Reshaping a nanobody interface against a Bacillus recombinase

The target was a recombinase from the Bacillus cereus group, in a sequence that may represent one domain of the protein: MFVDKASGRHFDRPQFNLSTLSSKQLFLIEETYPKWKNREISGVKFMELLELKKNTFYKIIKEYEGTLN

The site was mostly helical, with hydrophobic side chains lying among serines, threonines and negatively charged glutamates. The binder was a nanobody (VHH) of 121 residues, with this starting sequence: DVQLQESGGGSVQAGGSLTLSCTASGLSSPPHRMGWYRQAPGKERELIATITYGGTTTYKDSVQGRFIITRDNTGDNTKSTVTLQMNRLKPEDTAVYYCNTFDLRTRQQTWGQGTRVTVSS

The predicted pose of the binder on its target:
């Protein structure tokens, strides 16, 4: 045995957070988030629009919600 | 560095209108959320309206339907002008009004110098 396979996600690519998103992704979050909250667009569609995978998407959205106070 | 220049304040009778303007320059690539806050004497500064780069707006309930925020961006995104049309003004709207930018990437805010609005009954 063995190598521990719980090496974790090293898809912690450098800093998937708001500051690393493209200008287009940041624009789309700002304009689409209210539609998502109002159920005018699904989470799947929102993820596709942003070109983000599910876990990254929810991480980013949580960070974005922190900017709304 | 982001620079903000505000204008349009003054005195007006209740029921009147004023238009505030704010030009932001030195903006980095979008998006910058922009907005207006106000601070009445002895009160905390409060957010009254926001506008995103794409034109999506929010309003505090006390100004909804009376105030209209609009935004004009330059083509290279380094400059934006935001306007606050204030209608049916009430003495309770008396405050110093501040333009604000919020950089979504850095969380940095920039504030204008403030412009005074006085509404007489």
């Amino acid at each position: 045995m063995f190598v521990d396979k719980a090496s974790g996600r090293h898809f912690d690519r450098p800093q998937f957070n708001l500051s690393t998103l493209s200008s287009k992704q940041l624009f789309l979050i700002e304009e689409t988030y209210p539609k998502w909250k109002n159920r005018e667009i699904s989470g799947v569609k929102f993820m596709e629009l942003l070109e983000l995978k599910k876990n990254t998407f929810y991480k980013i959205i949580k960070e974005y919600e922190g900017t709304l106070n | 560095d982001v620079q903000l220049q505000e204008s349009g304040g003054g005195s007006v009778q209740a029921g009147g209108s004023l238009t505030l303007s704010c030009t932001a320059s030195g903006l980095s690539s979008p998006p910058h959320r922009m907005g207006w806050y106000r601070q009445a004497p002895g009160k905390e500064r409060e957010l009254i309206a926001t506008i995103t780069y794409g034109g999506t707006t929010t309003y505090k309930d006390s100004v909804q339907g009376r105030f209209i925020i609009t935004r004009d961006n330059t083509g290279d995104n380094t400059k934006s002008t935001v306007t606050l049309q204030m209608n049916r003004l009430k003495p309770e709207d008396t405050a110093v009004y501040y333009c604000n930018t919020f950089d979504l990437r850095t969380r940095q805010q920039t504030w204008g110098q403030g412009t005074r609005v006085t509404v007489s009954s």

Residues are numbered sequentially along each chain, not by an antibody scheme. Every structure described here, and every gain, loss or lack of change, was estimated by computation rather than measured.

All three binding loops met the target in the starting model. In CDR1, R33 reached target E30 and T67, while P30 and P31 lay by target S23 and L26. In CDR2, T52, T56 and the backbone of G54 formed hydrogen bonds to target E31. CDR3 supplied nonpolar contacts through F102, L104 and R105, and a salt bridge from R107 to target E63. Each design was made from, and compared with, the best sequence so far, called the current lead.

The first design combined R33Q in CDR1 with G55Y in CDR2, and it scored far below the starting sequence. R33 had formed a salt bridge with target E30 and hydrogen bonds to both the backbone and side chain of target T67, whereas G55 had only grazed target E31. The variant could not be placed reliably on the target. Glutamine lacks the positive charge and tyrosine adds considerable bulk, so either replacement could have been responsible.

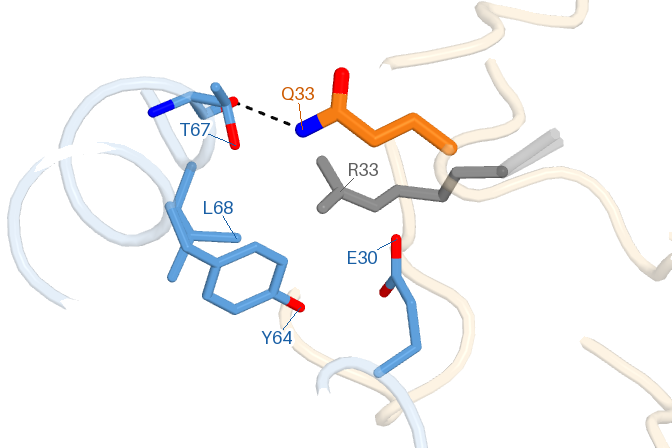
R33Q beside target E30, Y64, T67 and L68, with the old side chain gray, the new one orange and target residues blue. Each close-up shows one of several predicted models, with close polar atoms joined by dashes; the description keeps to bonds found in a majority of the models.

With T52L and Y53I in CDR2, the modelled interface deteriorated. Leucine still rested against target E30, but it had no hydroxyl to continue threonine's hydrogen bond to target E31. Isoleucine kept tyrosine's contact with target F27. The missing hydrogen bond was a plausible cause, although the two replacements were not separated.

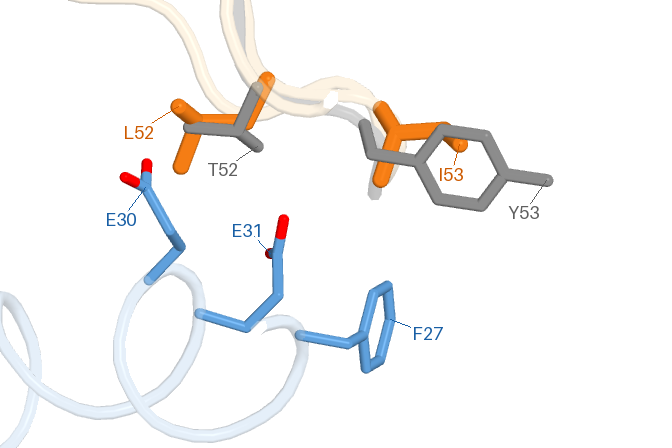
T52L and Y53I beside target F27, E30 and E31.

P31Y in CDR1, paired with R105L in CDR3, was predicted to be severely damaging. P31 had lain against target L26, and R105 against target S19 and L26. No dependable binding arrangement emerged for the variant, so it was unclear whether the large aromatic ring or the loss of the long, charged arginine mattered more.

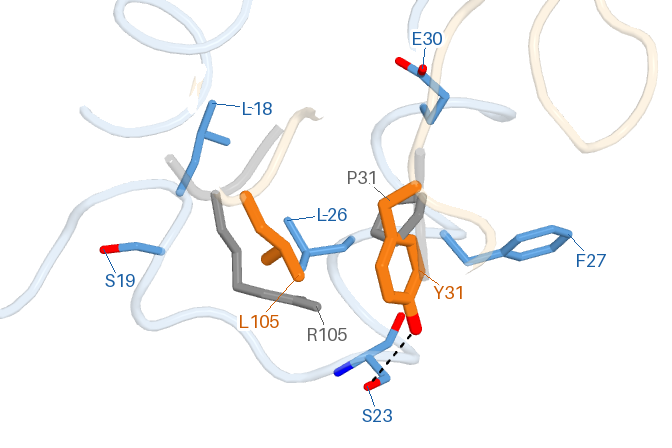
R105L and P31Y near target S19, S23, L26 and F27.

The next design carried P31E and T56D, and its predicted affinity was much lower. The original residues had provided a contact with target L26 and a hydrogen bond to target E31, respectively. The new complex was too uncertain to interpret, but both replacements added negative charge near target E30 and E31, making repulsion a reasonable inference.

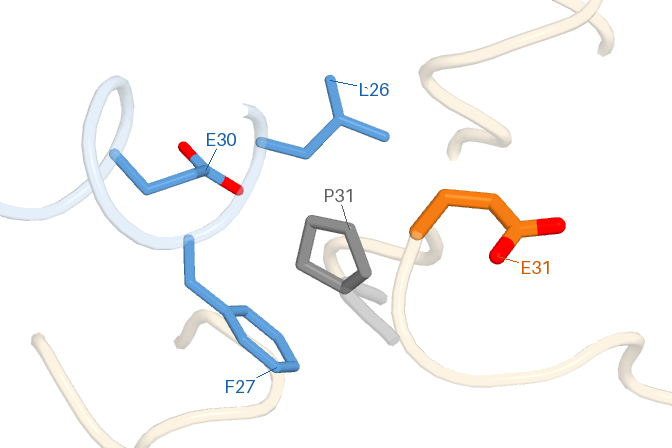
P31E beside target L26, F27 and E30.

L104I, alone in CDR3, was predicted to be tolerated, with little change either way. Leucine had touched target L18, L26, E30, Y64 and T67. Isoleucine, which branches closer to the backbone, kept L26, E30 and Y64, suggesting that the other contacts were dispensable. The starting sequence remained the current lead.

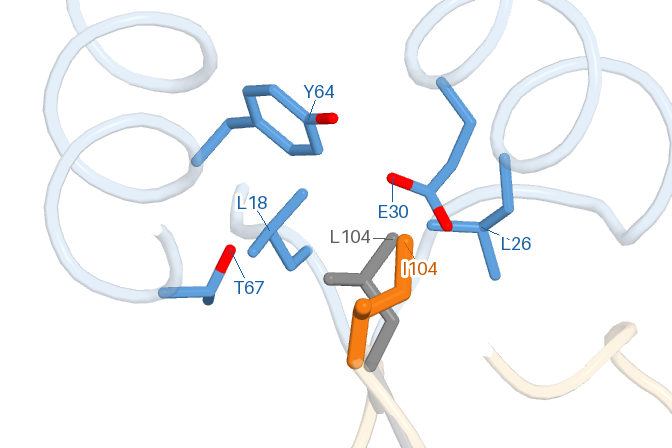
L104I among target L18, L26, E30, Y64 and T67.

The single replacement R33V had a strongly negative predicted effect. Valine is short and nonpolar, and can reproduce neither arginine's salt bridge to target E30 nor its hydrogen bonds to target T67. The nanobody no longer settled into a well-defined position, and this time the loss could be assigned to position 33 alone.

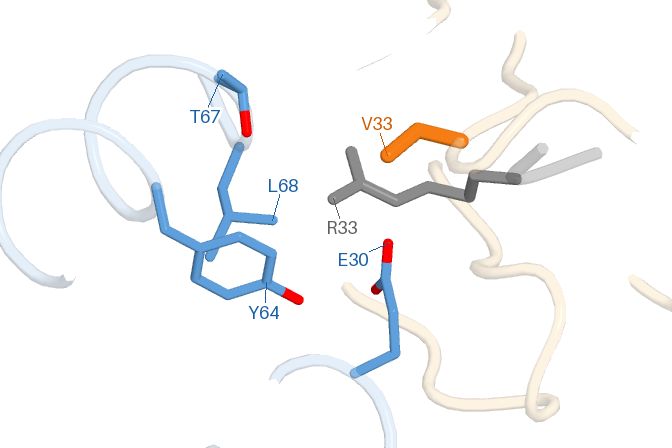
R33V beside target E30, Y64, T67 and L68.

R33K, which preserved the positive charge, scored far below the current lead as well. Again, no reliable complex was obtained, so charge alone appeared insufficient. Arginine ends in a broad, flat guanidinium group that can donate hydrogen bonds in several directions. Lysine's shorter chain and single amino group probably could not engage target E30 and T67 together.

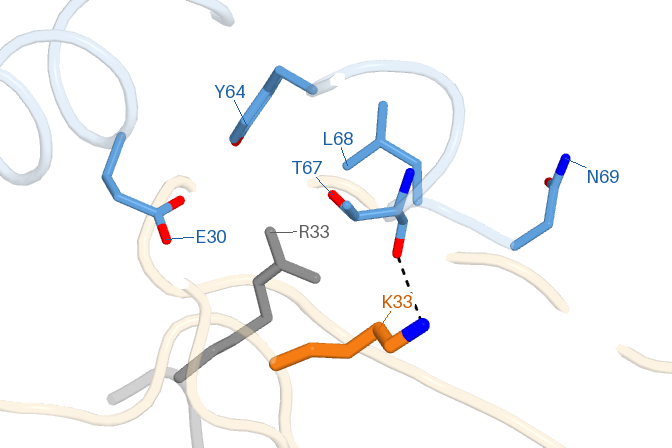
R33K beside target E30, Y64, T67, L68 and N69.

When G55D in CDR2 was combined with R105I in CDR3, predicted affinity was lower. Aspartate, like glycine, only brushed target E31, and isoleucine retained arginine's contacts with target S19 and L26. The contacts therefore did not explain the result, although both replacements made the binder more negative opposite an acidic site.

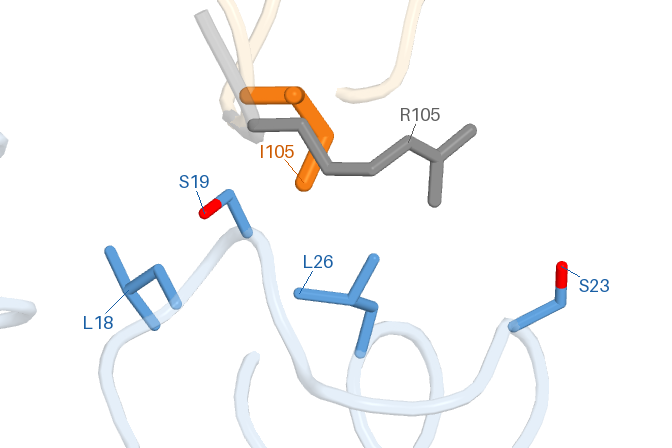
R105I beside target L18, S19, S23 and L26.

T56S in CDR2 scored about level with the current lead and was not kept. Serine lost threonine's hydrogen bond to target E31 and made only glancing contact with target E30 and P34. Elsewhere, binder P31 gained a contact with target F27. Either the hydrogen bond contributed little or the new contact offset its loss.

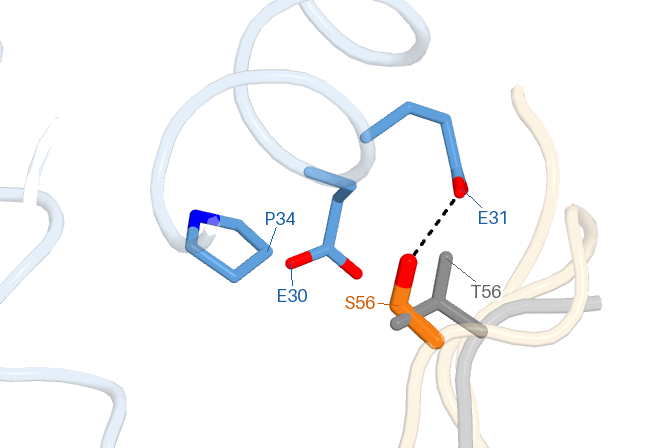
T56S beside target E30, E31 and P34.

The CDR3 replacements R107Q and Q109R were predicted to be advantageous, and this design became the current lead. At position 107, a hydrogen bond replaced the salt bridge to target E63, while contact with target T67 persisted. Q109 had made no consistent contact, but the longer arginine formed a hydrogen bond to the backbone of target T67. Binder Y37, in the framework, also gained one to the backbone of target N69. The benefit may have come from this wider polar network at the target's C-terminal end, though neither replacement was tested alone.

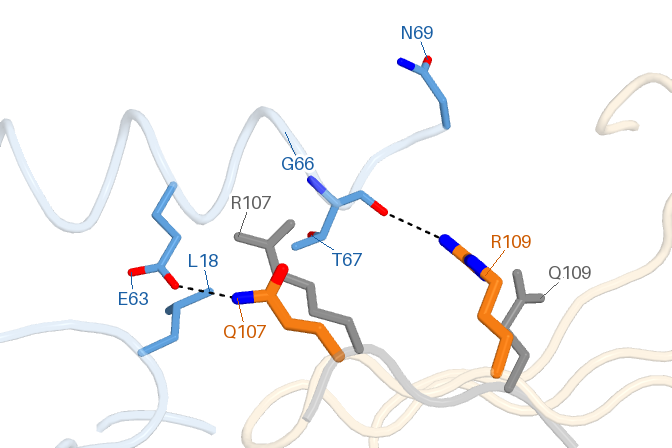
R107Q and Q109R near target L18, E63, G66, T67 and N69.

P31N was then introduced into CDR1, and the modelled interface improved. In the current lead, proline had no longer held a steady contact. Asparagine formed hydrogen bonds to the backbone and side chain of target S23 and nestled against S23 and L26. Its small, neutral amide seemed well suited to this polar spot, enough to outweigh the contacts lost between binder H32 and target L26, and between binder L104 and target L18 and T67. The replacement was carried forward.

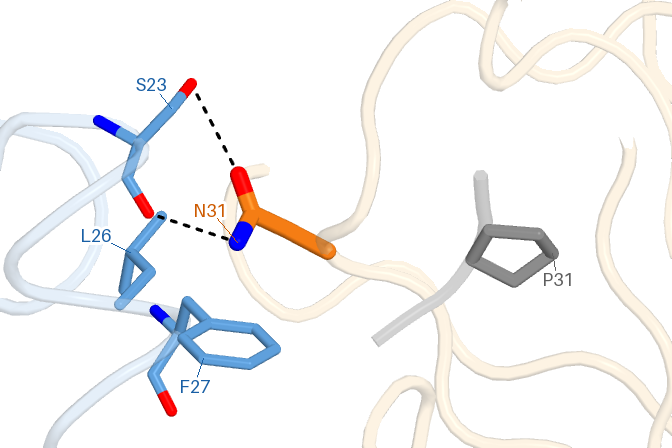
P31N beside target S23, L26 and F27, with the old binder laid onto the new pose.

A design combining the reversal N31P with T106S in CDR3 scored below the current lead. Proline touched target L26 but gave up the hydrogen bonds to target S23. Neither threonine nor serine at position 106 engaged the target consistently. Together with the preceding result, this pointed to the loss of asparagine as the likely cause.

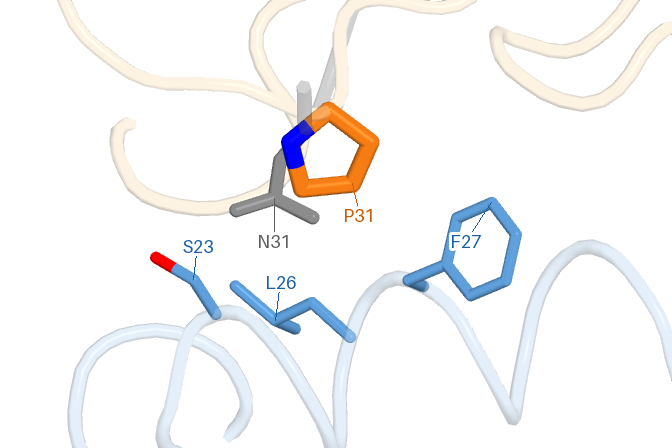
N31P beside target S23, L26 and F27.

For L104I with Q107G, the predicted effect was roughly neutral, and the pair was not adopted. Position 104 kept its contact with target E30 but lost L26, while glycine removed the hydrogen bond from position 107 to target E63. That bond was apparently not essential, at least alongside isoleucine at 104.

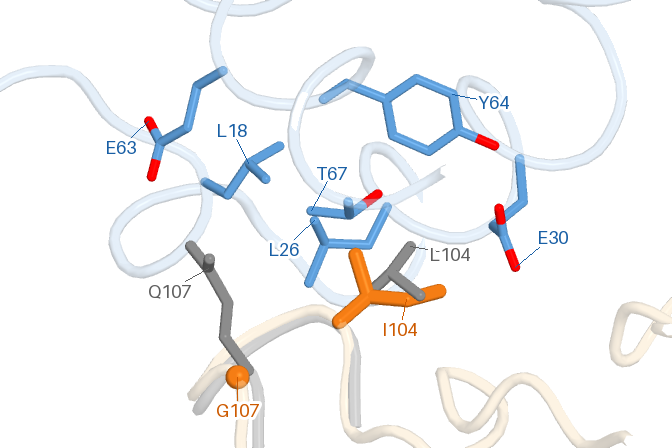
L104I and Q107G near target L26, E30, E63 and T67.

R105T and Q107H together were predicted to be damaging. In the current lead, R105 had formed hydrogen bonds to target S23 and the backbone of target S19 and L21, besides lying along S19 and L26. The much shorter threonine only skimmed S19 and L26. Histidine at 107 exchanged the hydrogen bond to target E63 for contact with target L18, and binder N31 lost part of its hold on target S23. Since the E63 bond had just appeared dispensable, shortening residue 105 was the likelier explanation, though histidine could also have contributed.

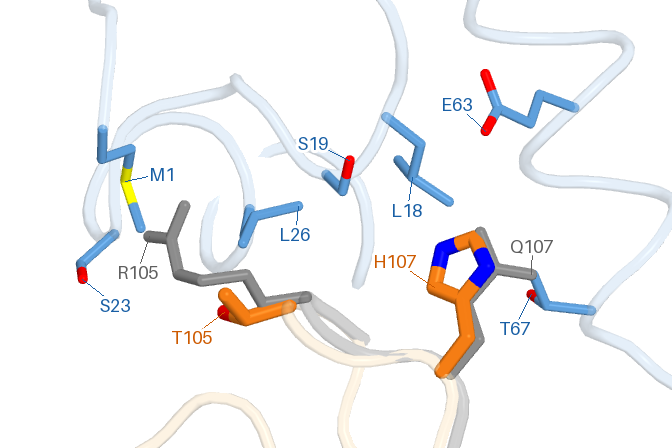
R105T and Q107H near target L18, S19, S23, L26 and E63.

Y53S in CDR2 left predicted affinity essentially unchanged and was not retained. By this stage tyrosine made only marginal contact with target F27 and E31, and serine did the same, although binder R105 stopped resting against target S19. The aromatic ring seemed to add little in this setting.

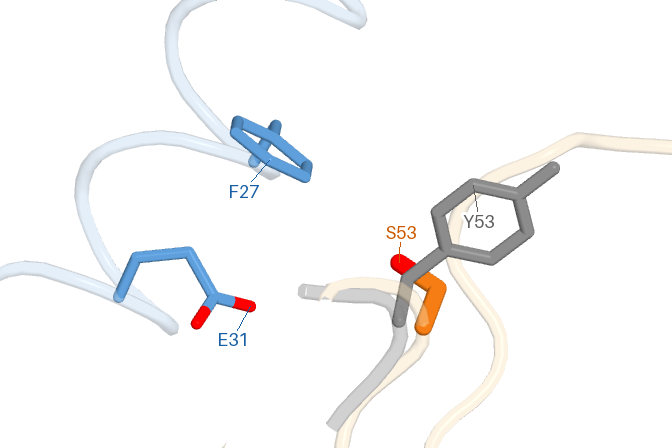
Y53S beside target F27 and E31.

F102L was combined with L104I in CDR3, and the design scored above the current lead, so both were kept. Leucine at 102 preserved phenylalanine's contact with target T67, while isoleucine at 104 kept target E30 and lost L26. The gains appeared at binder Q107, which now lay against target L18 and T67. A smaller residue at 102 may have let the loop fit more closely. L104I had brought no clear change in earlier designs, but F102L was never tried alone, so the benefit could only be assigned to the pair.

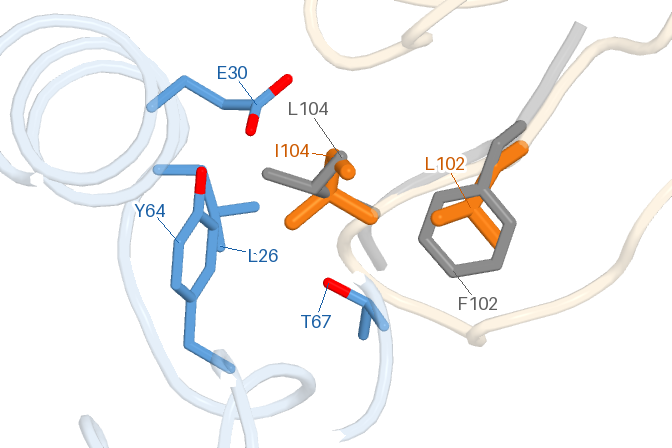
L104I and F102L beside target L26, E30, Y64 and T67.

This design was the best overall. Carrying P31N, F102L, L104I, R107Q and Q109R, it scored far above the starting nanobody and had a confidently predicted interface. Its sequence was: DVQLQESGGGSVQAGGSLTLSCTASGLSSPNHRMGWYRQAPGKERELIATITYGGTTTYKDSVQGRFIITRDNTGDNTKSTVTLQMNRLKPEDTAVYYCNTLDIRTQQRTWGQGTRVTVSS

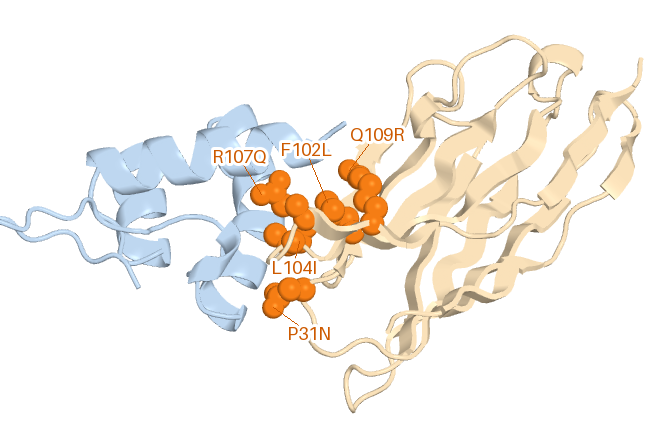
The final complex, with the target pale blue, the binder pale orange and side chains that differ from the start as orange spheres.

Above all, the predictions favored arginine at binder position 33, spanning target E30 and T67. Around it they favored polar groups able to reach the target's backbone: asparagine at 31 for S23, arginine at 105 for S19 and L21, arginine at 109 for T67, and the framework tyrosine at 37 for N69. In CDR2, the best model kept T52, G54 and T56 as small hydrogen-bonding partners for target E31. In CDR3, it placed medium-sized aliphatic residues at 102 and 104 against target T67 and E30, and glutamine at 107 beside target E63.

There was some predicted latitude, with serine tolerated at 53 or 56, and glycine at 107 alongside I104. The clearest thing to avoid was replacing R33, even with lysine. On the less direct evidence of paired replacements, the predictions also disfavored acidic residues at 31, 55 or 56, tyrosine at 31 or 55, aliphatic residues at 52 and 53 together, and shorter, uncharged side chains at 105.